Substitutions in a minibinder against immunity protein Imm1

The target is immunity protein Imm1 from Pseudonocardiaceae.

Target sequence: MATLKAIFDRETGARPVLIHTLVELDAFVERVRTLAVAQECPAVAEISHADNPWGHAILEVGIGKERGFVRENSTPMRATGTTTEVADPIVYDDQGTGVDIPAGQEVPLDVVRRVLAAFLAHDARIPEDSPDLHVLS

Starting binder sequence: MSEEERKAKIKALAREAKEKFRQIHVVFLQVSPAGGFEEEADELYEIYEMLAYAHIVEAEAGGTIEFFEELLRKLEGLRARVEALLEKARRAQ

Backbone model:
Amino acid sequence: MATLKAIFDRETGARPVLIHTLVELDAFVERVRTLAVAQECPAVAEISHADNPWGHAILEVGIGKERGFVRENSTPMRATGTTTEVADPIVYDDQGTGVDIPAGQEVPLDVVRRVLAAFLAHDARIPEDSPDLHVLS
Amino acid sequence: MSEEERKAKIKALAREAKEKFRQIHVVFLQVSPAGGFEEEADELYEIYEMLAYAHIVEAEAGGTIEFFEELLRKLEGLRARVEALLEKARRAQ
Repeated sequence: MATLKAIFDRETGARPVLIHTLVELDAFVERVRTLAVAQECPAVAEISHADNPWGHAILEVGIGKERGFVRENSTPMRATGTTTEVADPIVYDDQGTGVDIPAGQEVPLDVVRRVLAAFLAHDARIPEDSPDLHVLS
Repeated sequence: MSEEERKAKIKALAREAKEKFRQIHVVFLQVSPAGGFEEEADELYEIYEMLAYAHIVEAEAGGTIEFFEELLRKLEGLRARVEALLEKARRAQ
């Protein structure tokens, strides 16, 4: 079972959150969601394997009130949602910097939670056959 | 340079650094299963930590353009090394 490391702001950048269980993972998502609601802007977290982040993909995770995204930094890169970009980008707060996220990558937050649960359960990897991620071209 | 211009440039440099890091990491994942890349993995880890620090520094408005320009130079050097390692690994087959 992997320990995950998560960062989403200055404090956690200096002292990353360690996540060992689904309960801790859900609590982390809710913590970031609460920030997103308070600041009226969805936020980005980075989640990786705590002990060997470079042997695994690093996840860029968007968390808003009701929607978010996951981008997997892997070969090839994968993301939630669809490959079609039909709407304007959505601005997320990445540790104080606004970043444009393709609207097609945004999914209901429950999907984000499911993808993260799979990452935790599979030793900081998301199965190649995950129904929630699609290869980015 | 105005304070607004300085902050905008720092944000652009930080964004560029994060994207360049992601590109290097993707290439590194192609070679890392072979093992023997511990020095490069350590350097990637150092840069990843600096990128987390860089976001913090940007947010506090204490960051400097020089800091991010140096980070970008380190990233370019690392990119070249990781690409060379990939070529070396291919030749060793």

All structures and binding changes described here are computed predictions, not experimental observations.

(1) With Leu44→Lys in helix 2, the binder may well bind the target less avidly. Neither this candidate nor the starting design settles into a reliable modeled position on the target, so contacts cannot explain the decline. The starting design remains the incumbent.

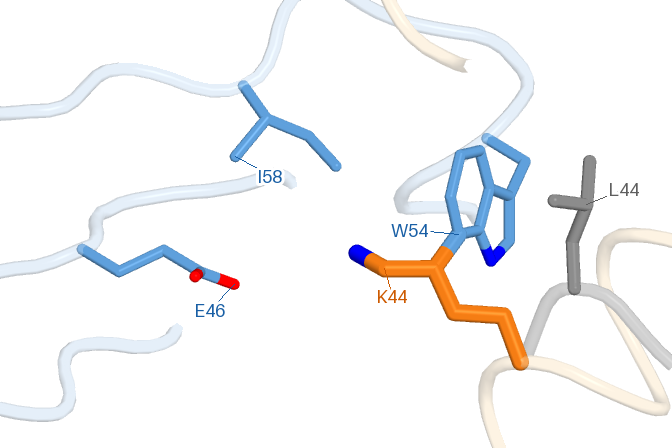
Binder Leu44→Lys, with the old side chain in gray, the new one in orange, and target Glu46, Trp54 and Ile58 in blue. Here and below, any dashes link polar atoms that lie close in one sampled model; the description keeps to bonds found in a majority of the models.

(2) Lys11→Arg in binder helix 1 produces predicted binding about equivalent to the incumbent's. The positive charge is conserved and the binder's placement stays uncertain. The substitution is not kept.

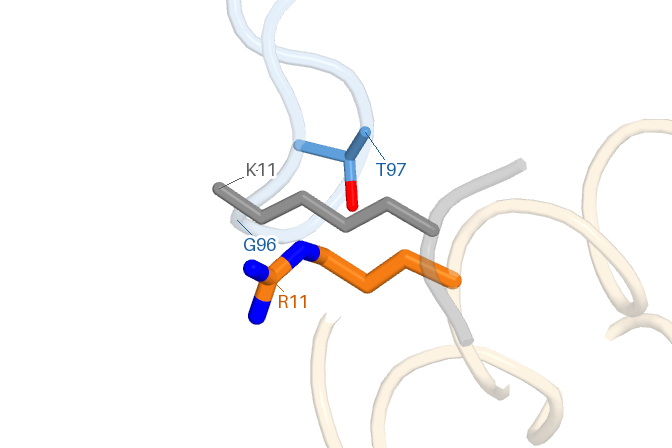
Binder Lys11→Arg with target Gly96 and Thr97.

(3) Incorporating Leu71→Thr in helix 3 is expected to leave affinity essentially unaltered. The smaller, more polar side chain yields no defined binding mode, and the incumbent stands.

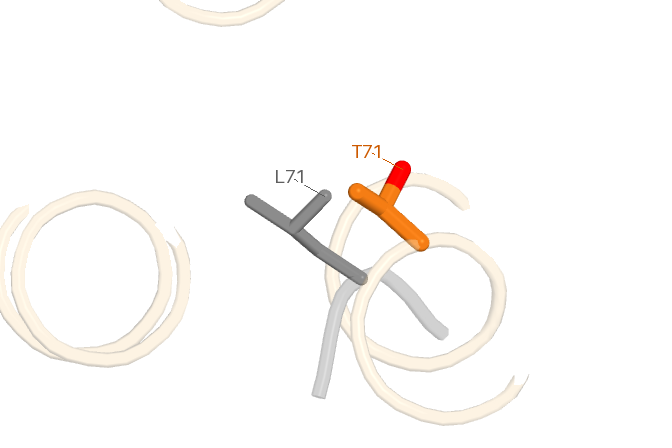
Binder Leu71→Thr, with no target residue near enough to draw.

(4) When Leu29→Met in helix 1 is modeled with Leu44→Arg and Glu60→Ala in helix 2, the complex is destabilized. There are no dependable contacts to compare, and the loss cannot be assigned to any one substitution. All three are dropped.

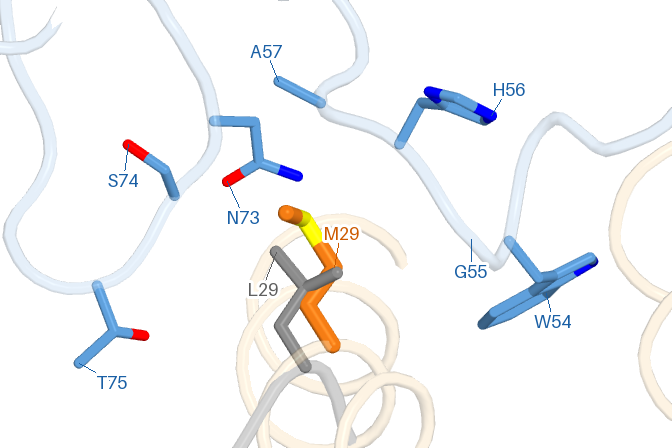
Binder Leu29→Met with target Trp54 to Ala57 and Asn73 to Thr75.

(5) As for Arg22→Ser in helix 1, the binder is predicted to end up binding worse. A long cationic side chain gives way to a short polar one, but the interface is too uncertain to show what is lost. Arg22 stays.

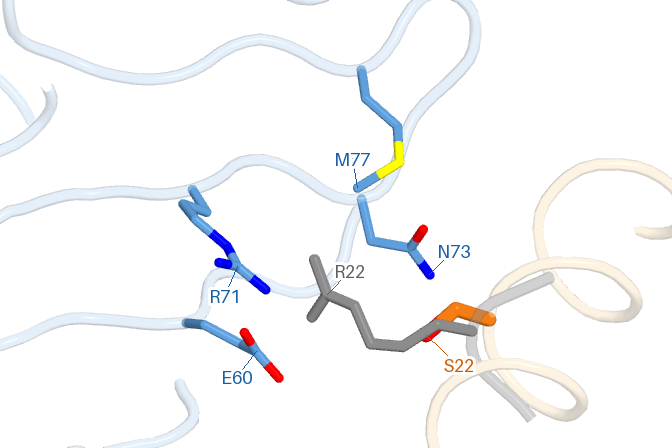
Binder Arg22→Ser with target Glu60, Arg71, Asn73 and Met77.

(6) With Ala34→Val in helix 1, the binder is predicted to bind far more avidly. It now takes a defined position on the target, yet Val34 makes no persistent contact there, so the effect is presumably indirect. This candidate becomes the incumbent.

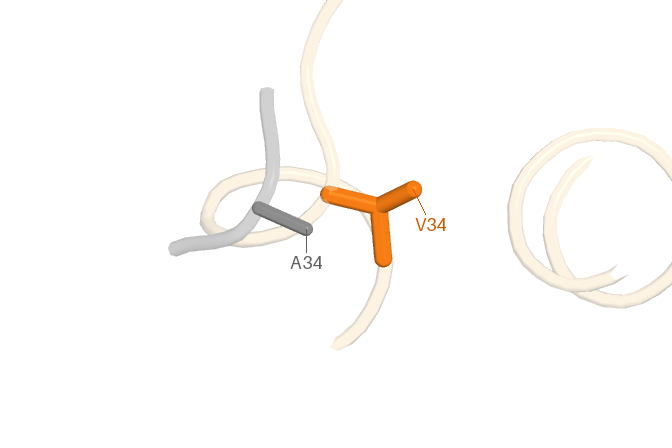
Binder Ala34→Val, with no target residue within drawing range.

(7) Ala54→Glu in binder helix 2 produces much tighter predicted binding than the incumbent shows. Neither side chain steadily touches the target. Elsewhere, binder Lys18 gains a hydrogen bond to target Gln95, while binder His25 and Ile56 come to rest against target Trp54 and Asp9, respectively. A charge outside the interface may help favor this orientation. Glu54 is carried forward with Val34.

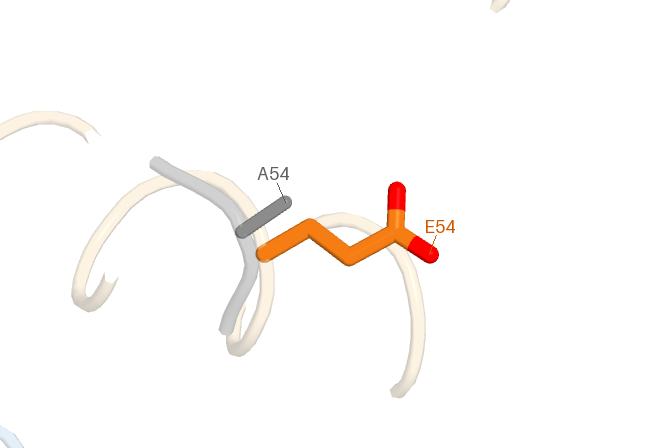
Binder Ala54→Glu, with no target residue close enough to appear.

(8) Incorporating Ile56→Arg in helix 2 is expected to reduce affinity. Isoleucine lies against target Asp9, Arg10 and Gln95, whereas arginine keeps only Gln95 and picks up Ile7. Binder Glu38 gains contact with target Trp54, but binder Arg15, Lys18 and Glu60 lose interactions with target Val99, Gln95 and Asp9, respectively. A long cation probably fits beside target Arg10 less well than a branched hydrophobic group. Ile56 is retained.

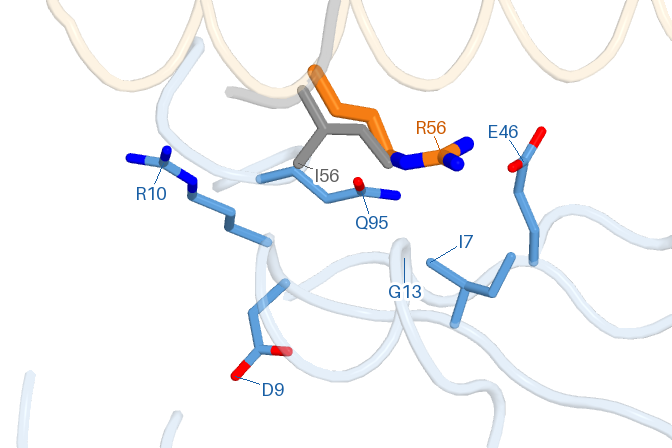
Binder Ile56→Arg with target residues including Ile7, Asp9, Arg10 and Gln95.

(9) When His25→Trp in helix 1 is modeled, the complex is strongly destabilized. Histidine hydrogen-bonds to the backbone of target Pro53 and fits against Trp54 and Ile58. With tryptophan the binder can no longer be placed reliably, suggesting that the larger ring cannot reproduce this close polar fit. The candidate is rejected.

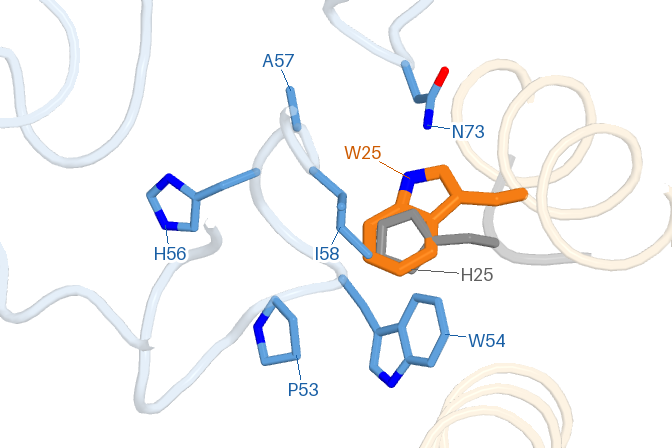
Binder His25→Trp with target Pro53, Trp54, His56, Ala57, Ile58 and Asn73.

(10) As for Leu29→Pro and Ser32→Gly in helix 1 with Arg73→Glu in helix 3, the binder ends up binding far worse in the model. Leu29 covers target Gly55, His56 and Ala57, while proline meets His56 and Ile58 and forms a backbone hydrogen bond with Gly55. Gly32 only grazes target Trp54, where serine packs, and binder position 73 has no lasting contact in either form.

Binder Lys18 and His25 gain contacts, but binder Arg15 leaves target Val99, and binder Arg22 leaves target Asn73 and nears the like-charged Arg71. Proline and glycine both tend to disrupt helices, which may explain the rearrangement, although neither is tested alone. The incumbent stands.

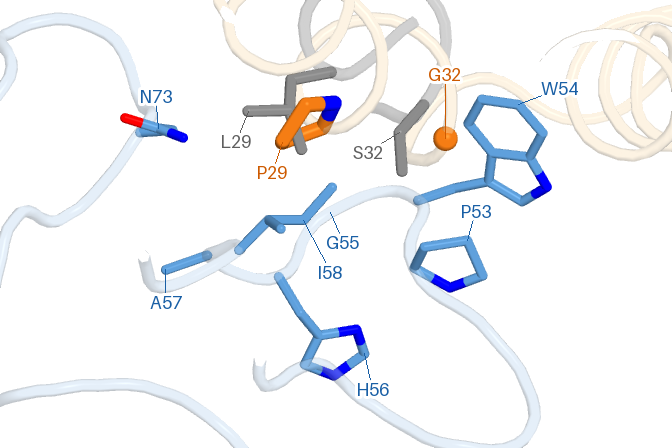
Binder Leu29→Pro and Ser32→Gly with target Pro53 to Ile58 and Asn73.

(11) With Lys18→Arg in helix 1 and Tyr53→Leu and Ala59→Ser in helix 2, the binder is expected to bind far less avidly. In the incumbent, Lys18 forms salt bridges with target Glu46 and Asp94 and a hydrogen bond to Gln95. Binder Tyr53 lies over target Gly13 and Ala14, and binder Ala59 abuts target Gly96. The candidate has no well-defined binding mode, leaving the responsible substitution unclear, and is discarded.

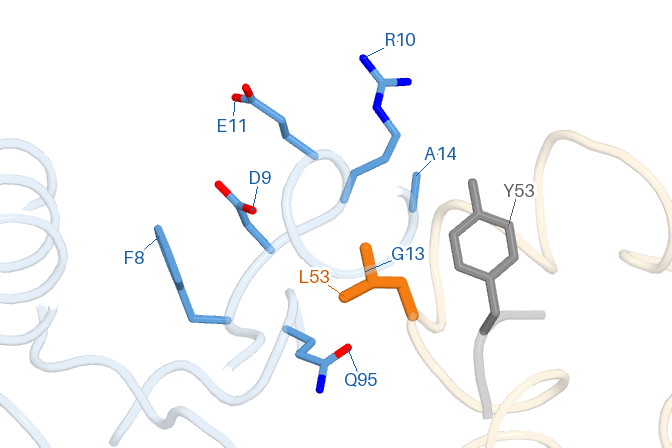
Binder Tyr53→Leu with target residues including Arg10, Gly13 and Ala14.

(12) Glu38→Arg, Ile56→Ala and Glu60→Leu in binder helix 2 together produce far looser predicted binding than the incumbent's. Glu38 only brushes target Trp54, but Ile56 and binder Glu60 both press against target Asp9 and Arg10, and the glutamate hydrogen-bonds to the Arg10 backbone. The candidate's placement is unresolved. Alanine's smaller surface and leucine's lack of a polar group are plausible causes, though the effects cannot be separated. None is kept.

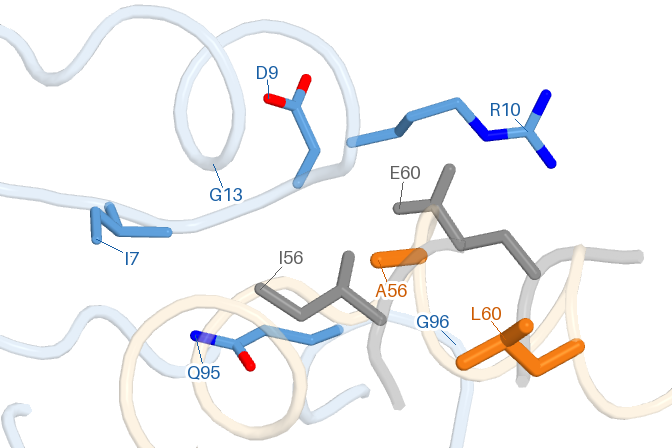
Binder Ile56→Ala and Glu60→Leu, overlaid on the earlier design's pose, with target residues including Asp9, Arg10 and Gln95.

(13) Incorporating Lys18→Arg in helix 1 with Glu49→Asp and Tyr53→Arg in helix 2 is predicted to reduce affinity sharply. Arg18 keeps the salt bridges to target Glu46 and Asp94 but lacks the hydrogen bond to Gln95. Asp49 still pairs with target Lys5, and binder Glu38 gains packing against target Trp54. Arg53 scarcely reaches target Gly13 and Ala14, a patch probably better suited to a nonpolar surface. Either lost interaction could contribute, and the incumbent is unchanged.

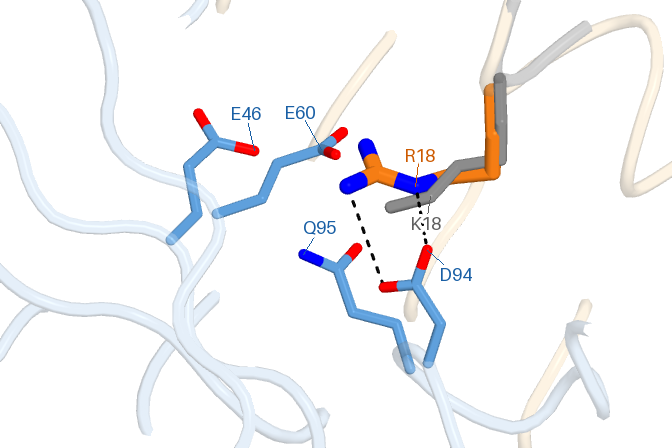
Binder Lys18→Arg with target Glu46, Glu60, Asp94 and Gln95.

(14) When Val26→Leu and Phe28→Tyr in helix 1 are modeled with Val57→Glu in helix 2, the complex is greatly destabilized. Local packing does not explain this: Leu26 sits more closely against target Asn73 and Ser74 than valine does, Tyr28 still meets target Trp54, and Glu57 still meets target Arg10. However, binder His25 loses its hydrogen bond to target Pro53, binder Leu29 leaves target Gly55, and binder Arg22 approaches the positive target Arg71. The added bulk may displace helix 1. The set is dropped.

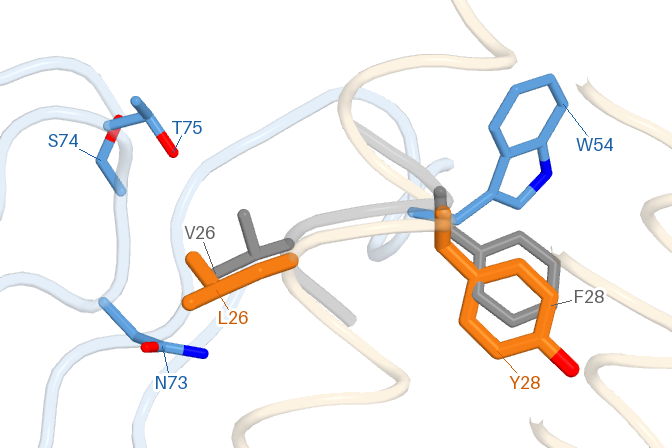
Binder Val26→Leu and Phe28→Tyr with target Trp54, Asn73, Ser74 and Thr75.

(15) As for Lys11→Arg and Pro33→Lys in helix 1 with Asp42→Glu in helix 2, the binder is predicted to end up binding better. Position 11 gives up a glancing contact with target Thr97, position 33 stays off the interface, and Glu42 preserves aspartate's hydrogen bond to target Trp54. Binder His25 no longer lies against that tryptophan. These contacts do not account for the gain. Replacing proline and aspartate may favor the helices, but neither change is isolated. All three substitutions enter the incumbent.

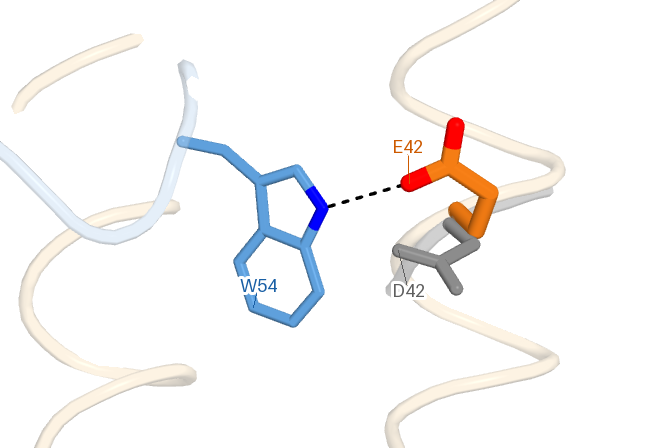
Binder Asp42→Glu with target Trp54.

(16) With Arg22→Met in helix 1, the binder may well bind the target much as before. Methionine forfeits the salt bridge to target Glu60 but removes a like charge near target Arg71. It keeps the packing against target Glu60 and Asn73 and the backbone hydrogen bond to Asn73, and also reaches target Glu46 and Ile58. Binder Lys18 gains a salt bridge to target Glu46, and binder Val26 meets target Asn73. Gains and losses appear to cancel, and Arg22 stays.

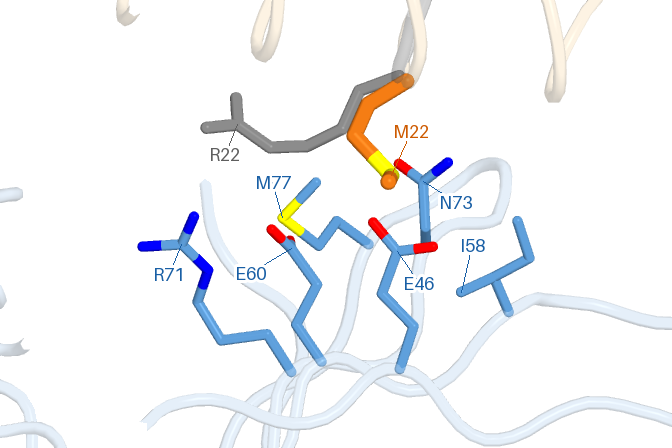
Binder Arg22→Met with target Glu46, Ile58, Glu60, Arg71, Asn73 and Met77.

(17) Tyr53→Leu in binder helix 2, compared with the incumbent, produces roughly equivalent predicted binding. Leucine loses tyrosine's contact with target Arg10 but still covers Gly13 and Ala14, so an aromatic ring seems unnecessary. This suggests that the loss in candidate 11 involves its other substitutions, although the background differs. Tyr53 is retained.

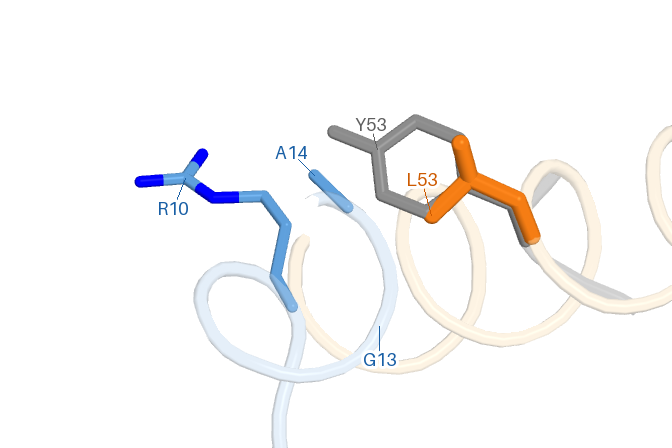
Binder Tyr53→Leu with target Arg10, Gly13 and Ala14.

The best design overall is candidate 15, which carries Lys11→Arg, Pro33→Lys, Ala34→Val, Asp42→Glu and Ala54→Glu. It has a well-defined modeled interface and is predicted to bind far better than the starting design.

Final binder sequence: MSEEERKAKIRALAREAKEKFRQIHVVFLQVSKVGGFEEEAEELYEIYEMLAYEHIVEAEAGGTIEFFEELLRKLEGLRARVEALLEKARRAQ

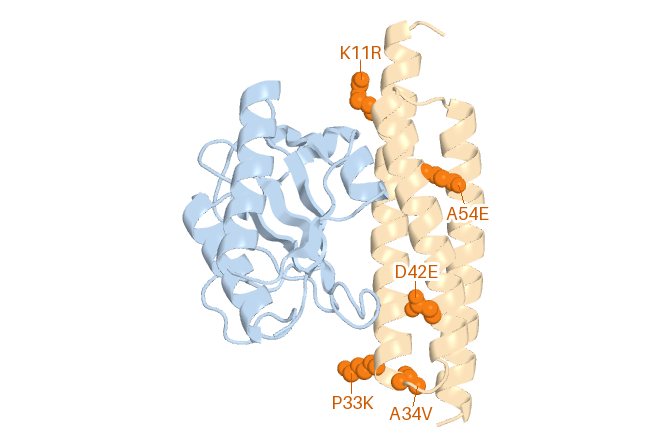
The final complex, with the target in pale blue, the binder in pale orange, and side chains that differ from the start as orange spheres.

The predictions favor a binder that engages Imm1 through helices 1 and 2. Binder His25, Phe28, Leu29, Ser32, Ala41, Glu42 and Tyr45 surround the target loop bearing Trp54, combining hydrophobic packing with hydrogen bonds from a compact ring at 25 and an acid at 42. Binder Arg15, Lys18 and Glu49 complement the charges of target Asp100, Asp94 and Lys5, respectively, while position 22 accepts a long side chain, either arginine or methionine. Against target Asp9 to Ala14, the favored binder surface has tyrosine or leucine at 53, isoleucine at 56, valine at 57 and a hydrogen-bonding glutamate at 60.

The predictions disfavor tryptophan at binder position 25 and arginine at 56. Combined substitutions argue less directly against proline at 29 with glycine at 32, added bulk at 26 and 28 with glutamate at 57, arginine at 18 or 53, and alanine at 56 with leucine at 60. The largest predicted gains come from binder Val34 and Glu54, neither of which steadily touches the target, so positions outside the interface also merit attention.